Our target is a DUF5659 domain-containing protein from Limosilactobacillus, or possibly one domain of it: MNTATLKALQNWLHGRGYILEQGDSQLILKYHGKERAVITSPDRYQVKDLDLDFNDWVEFNKCIRNIRHYLASND

We start from this antibody Fv: VH: QVQLVQSGAEVKKPGASVKVSCKGSGYTDTGDLYHWVRQAPGQRLEWIGEIDPEEGDTYYNQKFKGRVTLTVDISASTAYMELSSLRSEDTAVYYCARAALSDDSSTYFLVWGQGTLVTVSS VL: DVVMTQSPLSLPVTPGEPASISCRSSQSDLESDSSIFANWYLQKPGQSPQLLIYGASKRLSGVPDRFSGSGSGTDFTLKISRVEAEDVGVYYCMQQFYAHGTFGQGTKVEIK

Co-folded model of the target and the binder:
Amino acid sequence: MNTATLKALQNWLHGRGYILEQGDSQLILKYHGKERAVITSPDRYQVKDLDLDFNDWVEFNKCIRNIRHYLASND
Amino acid sequence: QVQLVQSGAEVKKPGASVKVSCKGSGYTDTGDLYHWVRQAPGQRLEWIGEIDPEEGDTYYNQKFKGRVTLTVDISASTAYMELSSLRSEDTAVYYCARAALSDDSSTYFLVWGQGTLVTVSS
Amino acid sequence: DVVMTQSPLSLPVTPGEPASISCRSSQSDLESDSSIFANWYLQKPGQSPQLLIYGASKRLSGVPDRFSGSGSGTDFTLKISRVEAEDVGVYYCMQQFYAHGTFGQGTKVEIK
């Protein structure tokens, strides 16, 4: 719902401290200036080497899930 | 204490529907997902679907397409799973689970309900 | 769909000895490590599942340090350095991402 468009997704992520940048053929997910993931399709992505505590891990999983669902829904 | 308490066991006939409840307590609802998982006798855990109480979005395992509906009553801190057109192979223990942020700390807890046995038999 | 394959499916152990469980995800990509999404659960007899390891290698608070996870890419391992009687149950690996979670078949650990 609130993540159905790229702008809506970006706003939702921003409320959680994440910045989603649109590159040429990929989305770049950042947290406090650090890249945490690069996503090119729902099935093609690269997660940066992250050492997350459980709280950050829970939040990261929800963020990446919503990005991938957005991509799957919008081609 | 952070808890998810599920409704009691159900016995249903093929073709009926069942609605299982999952009531949370002991935490501030942070809008993290409710997940539903089942386990048929002697079988592996099987993911059914998820609902985001904050956004209202649902996502379902394609295996259950058109037969499962997930809802949440935020004011009651209660999630529901309804499975329709029941078949004998739907006999299983149904679990709800979520990560929940405790009232007293900024620490997530992963919580599972106790499970609800649903038996489908003629 | 992603398939998670565990080995072995049955693991009888003597108390005090080590145990090792392998898990392989059918999810393949050309990039590095998706291990951040890999988890290990224990379901003790008559109980709901409980999370032990998240992000392939991170122990949840309160989980004894005899449990350790490792792995990268599509191959993950759970080790118990010295099995205790309370460790009996079925262990599941799981990969949670993109639209659904997928559990392995389970590995039943029991005392001989």

Numbering runs sequentially along each chain, with no antibody numbering scheme. All structures and binding outcomes here are computed estimates, and none has been measured.

Let's look at the site. On one side, the target's helical Phe54 and Trp57 offer an aromatic surface. Light-chain Tyr54 rests against both, and heavy-chain Tyr108 also meets target Phe54. On the other side, target Lys62, Arg65 and His69 face the heavy chain, whose Glu50 forms a salt bridge with the arginine. A target strand carrying Tyr45 lies beside the light chain. Each candidate is made from, and compared with, the best so far, which we call the working design.

We begin with heavy-chain Y108A + light-chain K58R, and the result is a predicted loss. In CDR-H3, alanine still touches target Phe54 and Asn55, but gives up the tyrosine's hydrogen bonds and its reach to target Val58 and Glu59. In CDR-L2, arginine keeps the lysine's salt bridge to target Asp51. The visible cost is in CDR-H3, though we cannot separate the two replacements.

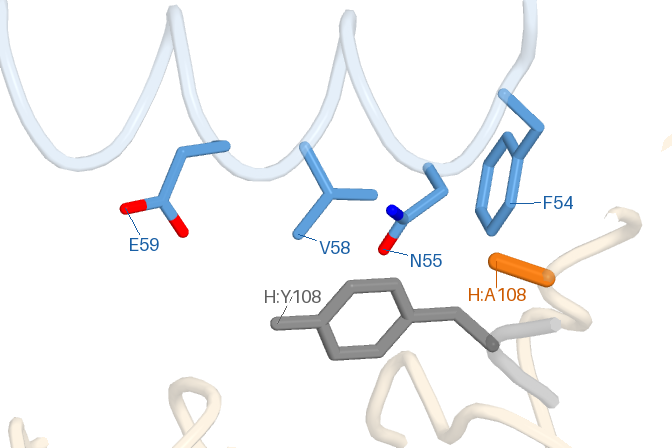
Heavy-chain Y108A is shown with the old side chain gray, the new one orange, and target Phe54, Asn55, Val58 and Glu59 blue. Throughout, dashed lines are the polar contacts of just the one model drawn; the discussion ignores those that don't recur across predictions.

Light-chain E31Y + G55S brings a large predicted loss. Beforehand, Glu31 in CDR-L1 only grazes target Tyr45 and Gln46, and Gly55 in CDR-L2 grazes target Trp57. The candidate cannot be placed reliably on the target, so the contacts offer no explanation.

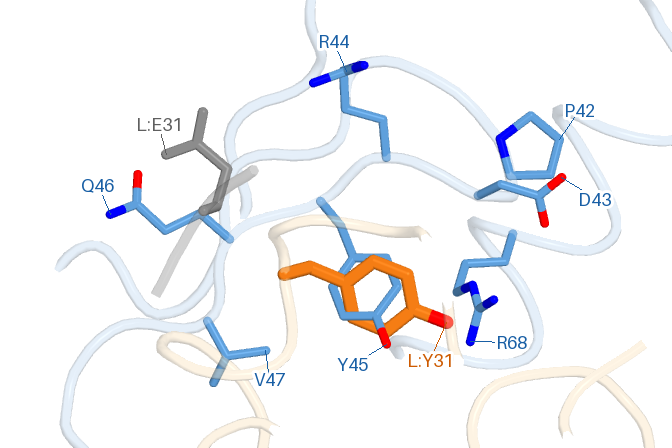
Light-chain E31Y is laid onto the earlier pose, near target Arg44, Tyr45 and Gln46.

Next, heavy-chain Y59D + S106D gives a predicted gain. In CDR-H2, Tyr59 leans on target His69; the aspartate instead hydrogen-bonds to that histidine and forms a salt bridge with target Arg65. Heavy-chain Glu54 also picks up target Lys62, while position 106 in CDR-H3 keeps its backbone hydrogen bond to target Asn55. An extra acid plausibly suits this basic patch, and both replacements enter the working design.

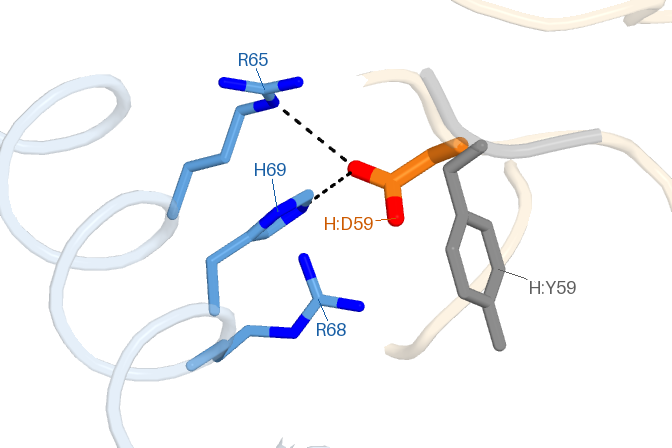
Heavy-chain Y59D appears with target Arg65, Arg68 and His69, the old binder laid onto the new pose.

With heavy-chain L110T + light-chain D29N, the prediction is essentially unchanged. The CDR-H3 threonine sits against target Phe54, which leucine only brushes, and position 29 in CDR-L1 has no lasting contact either way. We keep neither replacement.

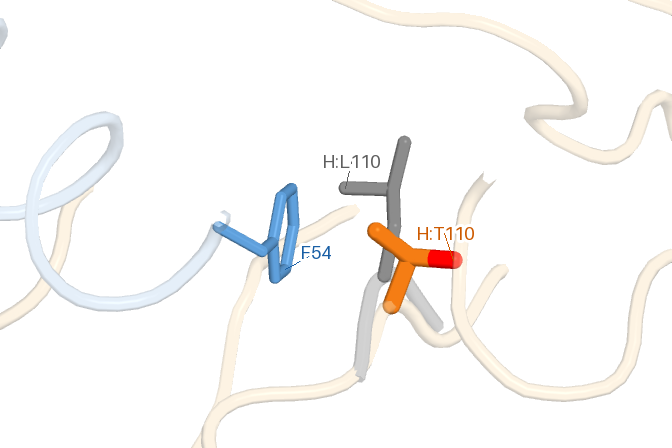
Heavy-chain L110T is shown beside target Phe54.

Now take heavy-chain D59L + light-chain Y54D: a large predicted loss, with no dependable pose. Leucine cannot make the aspartate's polar links to target Arg65 and His69. Light-chain Tyr54, a framework residue, normally lies against target Asp53, Phe54 and Trp57 and hydrogen-bonds to the backbone of target Leu52 and Phe54. Aspartate removes that ring and would put one acid near another. Either replacement could be costly.

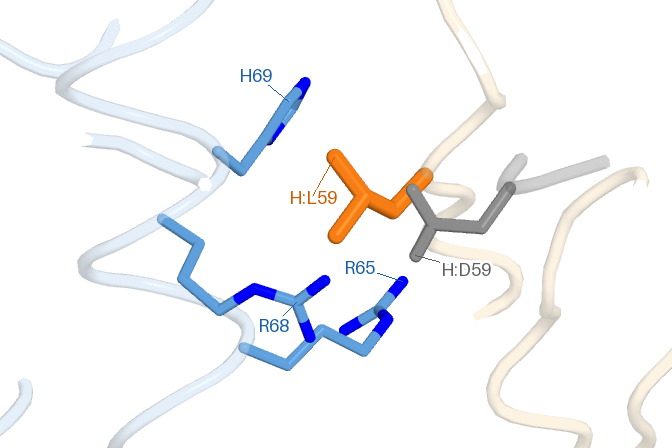
Heavy-chain D59L is shown with target Arg65, Arg68 and His69.

For light-chain Y54T + L60I + Y98T, the predicted loss is large. Thr54 and the CDR-L2 Ile60 both lose hold of target Phe54, and the pose shifts. In CDR-L3, Thr98 makes a backbone hydrogen bond to target Tyr45, previously just within reach, but this apparently cannot make up for the lost packing.

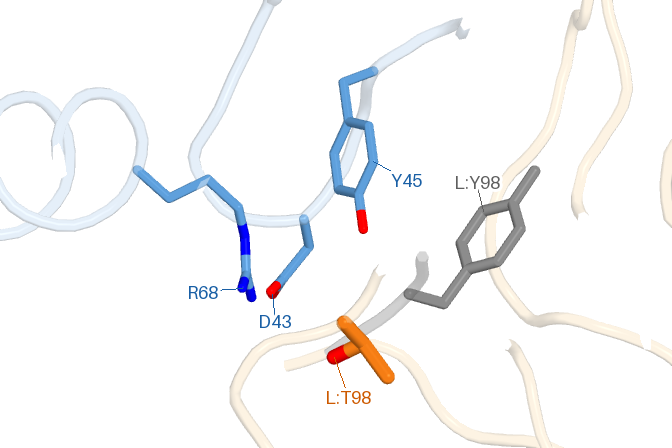
Light-chain Y98T appears with target Asp43, Tyr45 and Arg68.

Heavy-chain D57A + light-chain D33T leaves predicted binding about level. Alanine in CDR-H2 still touches target His69, but drops the hydrogen bond to it and the polar links to target Arg65. The CDR-L1 residue trades a glancing contact with target Val47 for one with Tyr45. Perhaps neighbouring acids make this salt bridge dispensable. The working design stays.

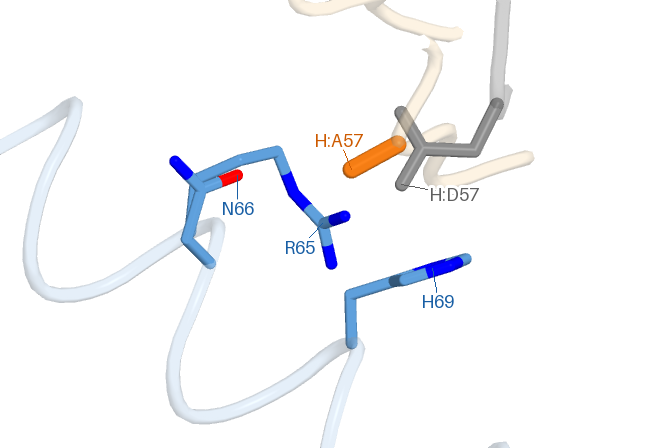
Heavy-chain D57A is shown with target Arg65, Asn66 and His69.

From heavy-chain D57E + light-chain Y54V we get a large predicted loss, and no trustworthy pose. Glutamate keeps the charge that faces target Arg65, on a longer arm. Valine has neither the ring nor the hydroxyl that tyrosine uses around target Phe54, making it the likelier culprit.

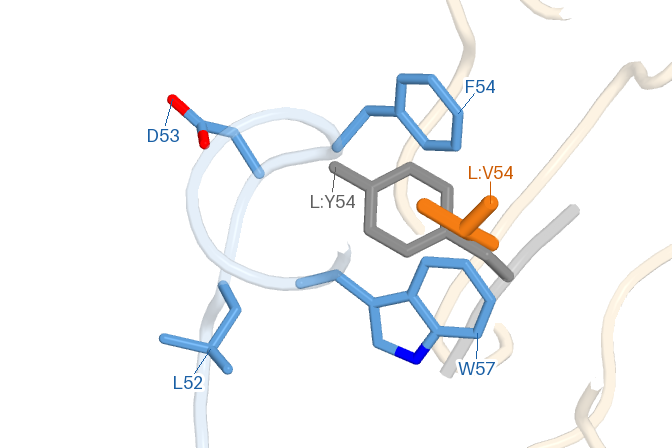
Light-chain Y54V appears with target Leu52, Asp53, Phe54 and Trp57.

Heavy-chain D106T + light-chain G55Q makes little predicted difference. Threonine retains the backbone hydrogen bond to target Asn55, which needs no particular side chain. Glutamine reaches beyond glycine to touch target Leu52 and Trp57 and bond to the Leu52 backbone, while light-chain Asn39 loses that tryptophan. So there is room here, without clear benefit, and neither replacement is kept.

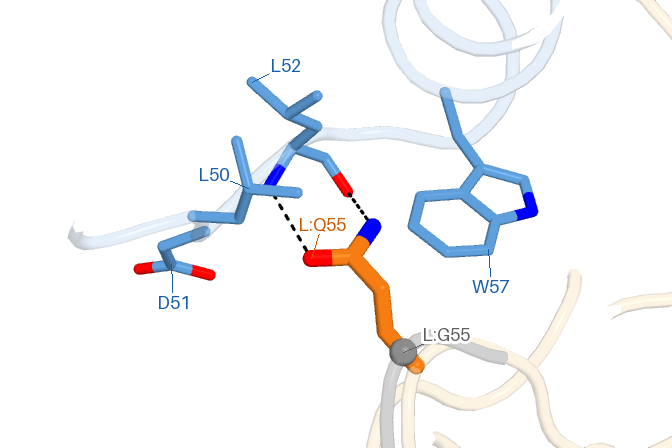
Light-chain G55Q is shown with target Leu50, Asp51, Leu52 and Trp57.

Combine heavy-chain Y108S + light-chain Y54M, and a large predicted loss follows. Serine stays in touch with target Phe54 and Asn55 but loses Val58 and Glu59. Methionine covers the same target Asp53, Phe54 and Trp57 as tyrosine, without the hydrogen bonds to the backbone. Hydrophobic contact alone may be insufficient there.

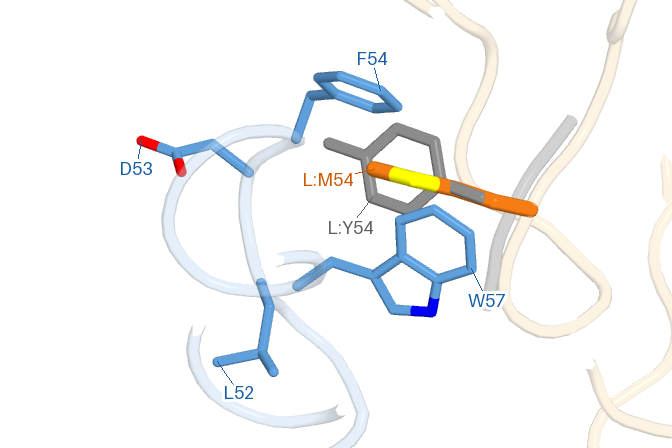
Light-chain Y54M is drawn beside target Leu52, Asp53, Phe54 and Trp57.

The candidate heavy-chain Y108N + light-chain Q96V + A99D is predicted to be roughly even, and we set it aside. Asparagine only skims target Phe54 and Asn55, and the two CDR-L3 positions lose their faint contacts with target Tyr45, Trp57 and Arg68. Notice what this suggests: heavy-chain Tyr108, for all its contacts, is replaceable in this setting.

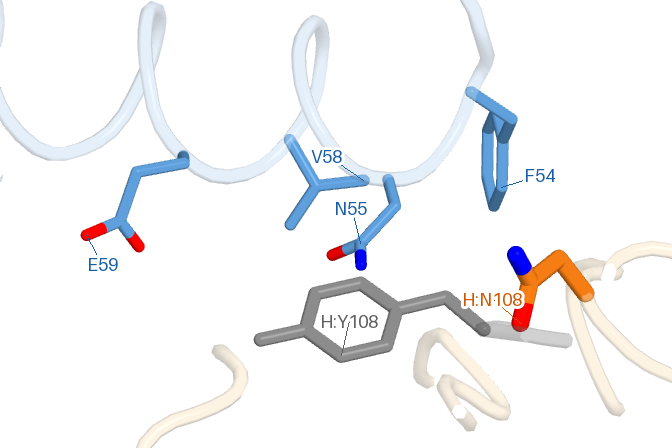
Heavy-chain Y108N appears with target Phe54, Asn55, Val58 and Glu59.

What about heavy-chain Y108W + light-chain Y54W + Q96F? It produces a large predicted loss. All the new rings find partners: heavy-chain Trp108 meets target Phe54 and Asn55, light-chain Phe96 meets target Trp57, and light-chain Trp54 preserves the tyrosine's packing. Yet the hydrogen bonds of both tyrosines vanish. As with methionine, I infer that light-chain position 54 needs more than bulk.

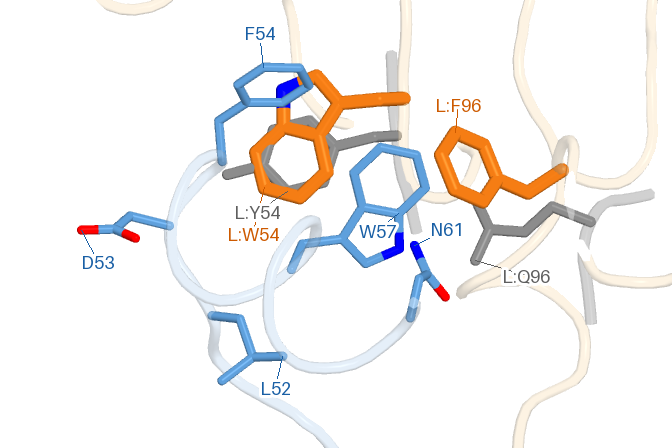
Light-chain Y54W + Q96F is shown with target Leu52, Asp53, Phe54, Trp57 and Asn61.

Heavy-chain E50L + light-chain Y54H comes out as a large predicted loss, with its placement uncertain. Leucine removes a CDR-H2 charge that pairs with target Arg65. Histidine is aromatic and polar, but may be too short to reach the target backbone as tyrosine does.

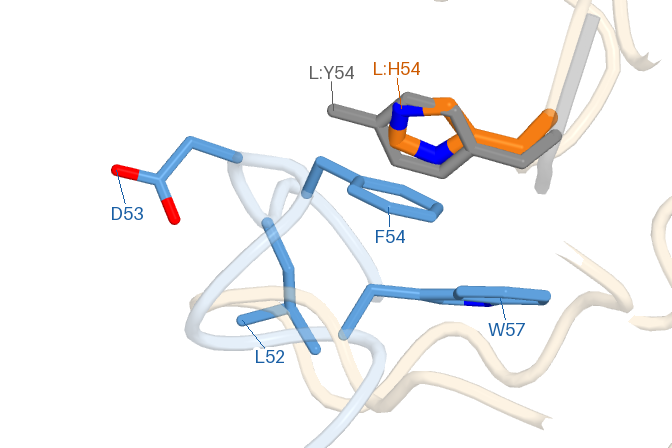
Light-chain Y54H is laid onto the earlier pose, with target Leu52, Asp53, Phe54 and Trp57.

Turning to heavy-chain D52Q + T107Y, we see a large predicted loss. Asp52 in CDR-H2 bridges to target Lys62 and Arg65, whereas Thr107 in CDR-H3 hardly reaches target Asn55. Lost charge or added bulk could be responsible, and we have no reliable pose to decide between them.

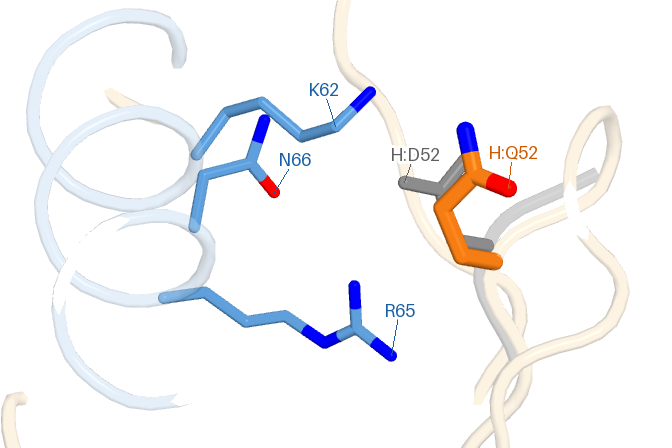
Heavy-chain D52Q is laid onto the earlier pose, with target Lys62, Arg65 and Asn66.

Heavy-chain F109G + light-chain A99R yields a predicted gain. The CDR-H3 position only brushes target Phe54 before and after, and the CDR-L3 position shifts a marginal contact from target Arg68 to Ala72. Heavy-chain Ala99 settles against target Phe54, while heavy-chain Asp106 and Tyr108 lose hydrogen bonds. These contacts do not readily explain the outcome. Both replacements join the working design.

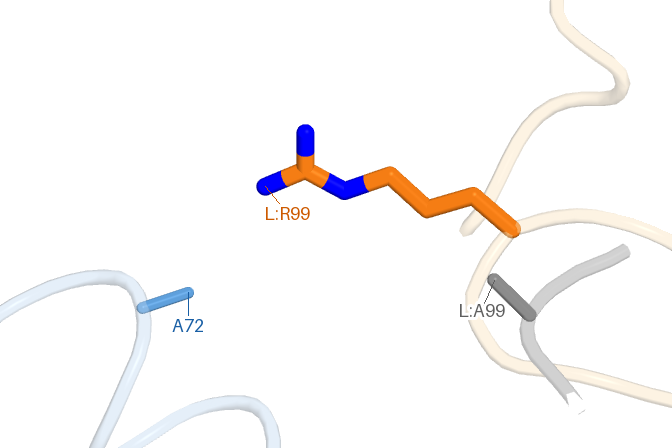
Light-chain A99R appears with target Ala72, the old binder laid onto the new pose.

With heavy-chain E55D + light-chain F97G, we get a predicted gain. The shorter CDR-H2 acid exchanges a faint touch on target Trp12 for packing on target Met1 and a hydrogen bond to its backbone. In CDR-L3, where phenylalanine only grazes target Tyr45, glycine bonds to it backbone to backbone. Removing the ring may let the loop approach the strand. Light-chain Gln96 now bonds to that tyrosine too, and light-chain Glu31 pairs with target Arg44, although heavy-chain Asp59 loses its bridge to target Arg65. We carry both replacements forward.

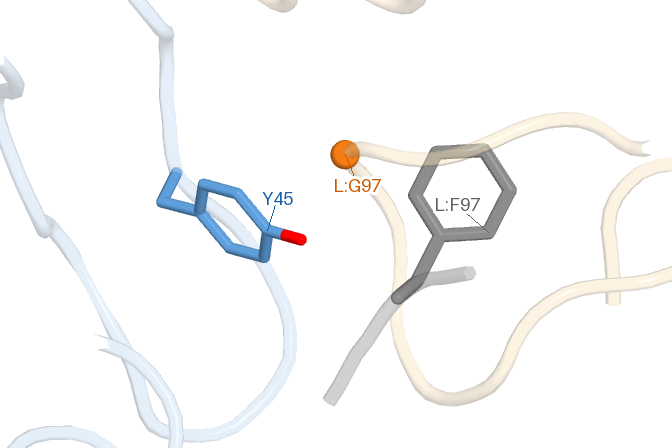
Light-chain F97G appears with target Tyr45, the old binder laid onto the new pose.

Heavy-chain D55V + light-chain E31K + Y54V results in a large predicted loss. Heavy-chain Val55 leaves target Met1 for Trp12. On the light chain, Lys31 replaces the salt bridge to target Arg44 with a like charge, and Val54 retains only target Trp57. All three could contribute.

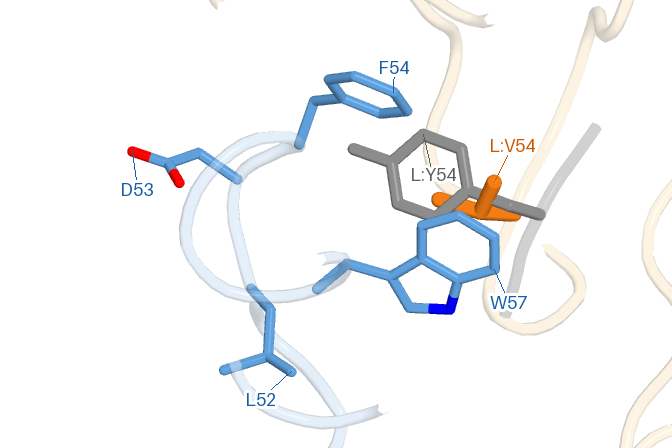
Light-chain Y54V is shown with target Leu52, Asp53, Phe54 and Trp57.

Heavy-chain D106S + light-chain Q27D + A56L gives a predicted gain. None of these positions has a stable contact beforehand, and the restored Ser106 still has none. Asp27 in CDR-L1 takes over the salt bridge to target Arg44 from light-chain Glu31, and Leu56 in CDR-L2 reaches target Leu50. Both pairings make chemical sense, though neither is tested alone. All three replacements are kept.

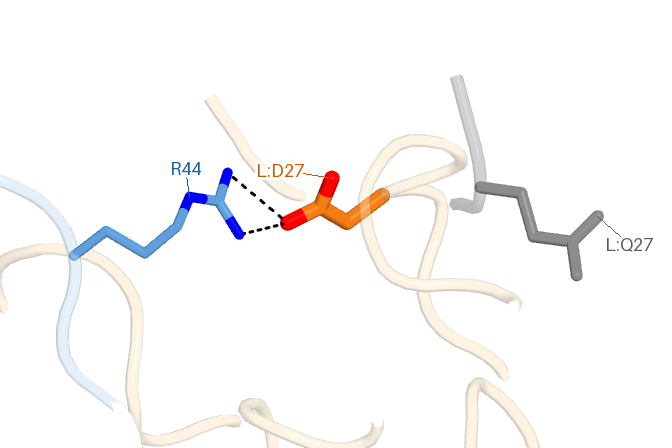
Light-chain Q27D is shown beside target Arg44.

That candidate is our overall best, a large predicted gain over the start, with a confidently modelled interface. It carries heavy-chain E55D + Y59D + F109G and light-chain Q27D + A56L + F97G + A99R.

Here is its sequence: VH: QVQLVQSGAEVKKPGASVKVSCKGSGYTDTGDLYHWVRQAPGQRLEWIGEIDPEDGDTDYNQKFKGRVTLTVDISASTAYMELSSLRSEDTAVYYCARAALSDDSSTYGLVWGQGTLVTVSS VL: DVVMTQSPLSLPVTPGEPASISCRSSDSDLESDSSIFANWYLQKPGQSPQLLIYGLSKRLSGVPDRFSGSGSGTDFTLKISRVEAEDVGVYYCMQQGYRHGTFGQGTKVEIK

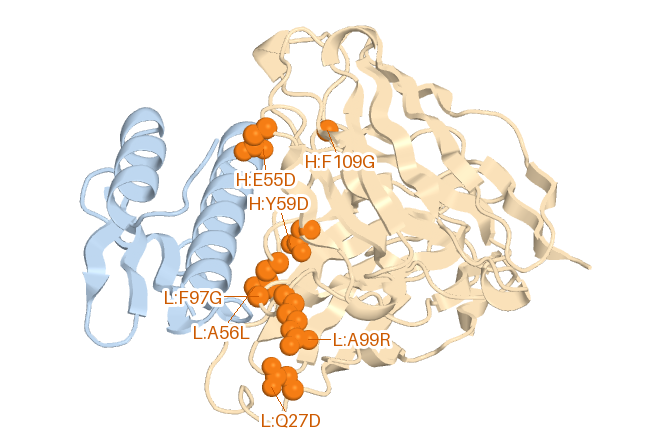
The whole final complex has the target pale blue, the binder pale orange, and the side chains that differ from the start as orange spheres.

So what does this target want? At its Phe54 and Trp57, the predictions favor light-chain Tyr54, with a ring for packing and a hydroxyl for the target backbone. Every candidate replacing it shows a large predicted loss, though always alongside other replacements. Hydrophobic neighbours complete that surface: light-chain Leu60 and heavy-chain Ala99 on target Phe54, and light-chain Leu56 on target Leu50.

Facing target Lys62, Arg65, Arg68 and His69, they favor an acidic CDR-H2, including heavy-chain Glu50, Asp52 and Asp59, with Asp55 reaching target Met1. Heavy-chain Asp57 looks more negotiable, as does Tyr108 in CDR-H3. Along target Asp43, Arg44 and Tyr45, they favor complementary charges at light-chain Arg99 and Asp27, and a glycine at light-chain position 97 that pairs backbones. The predictions argue against stripping the acids at heavy-chain positions 50, 52 and 59, and against trading the light-chain Tyr54 hydrogen bonds for packing alone.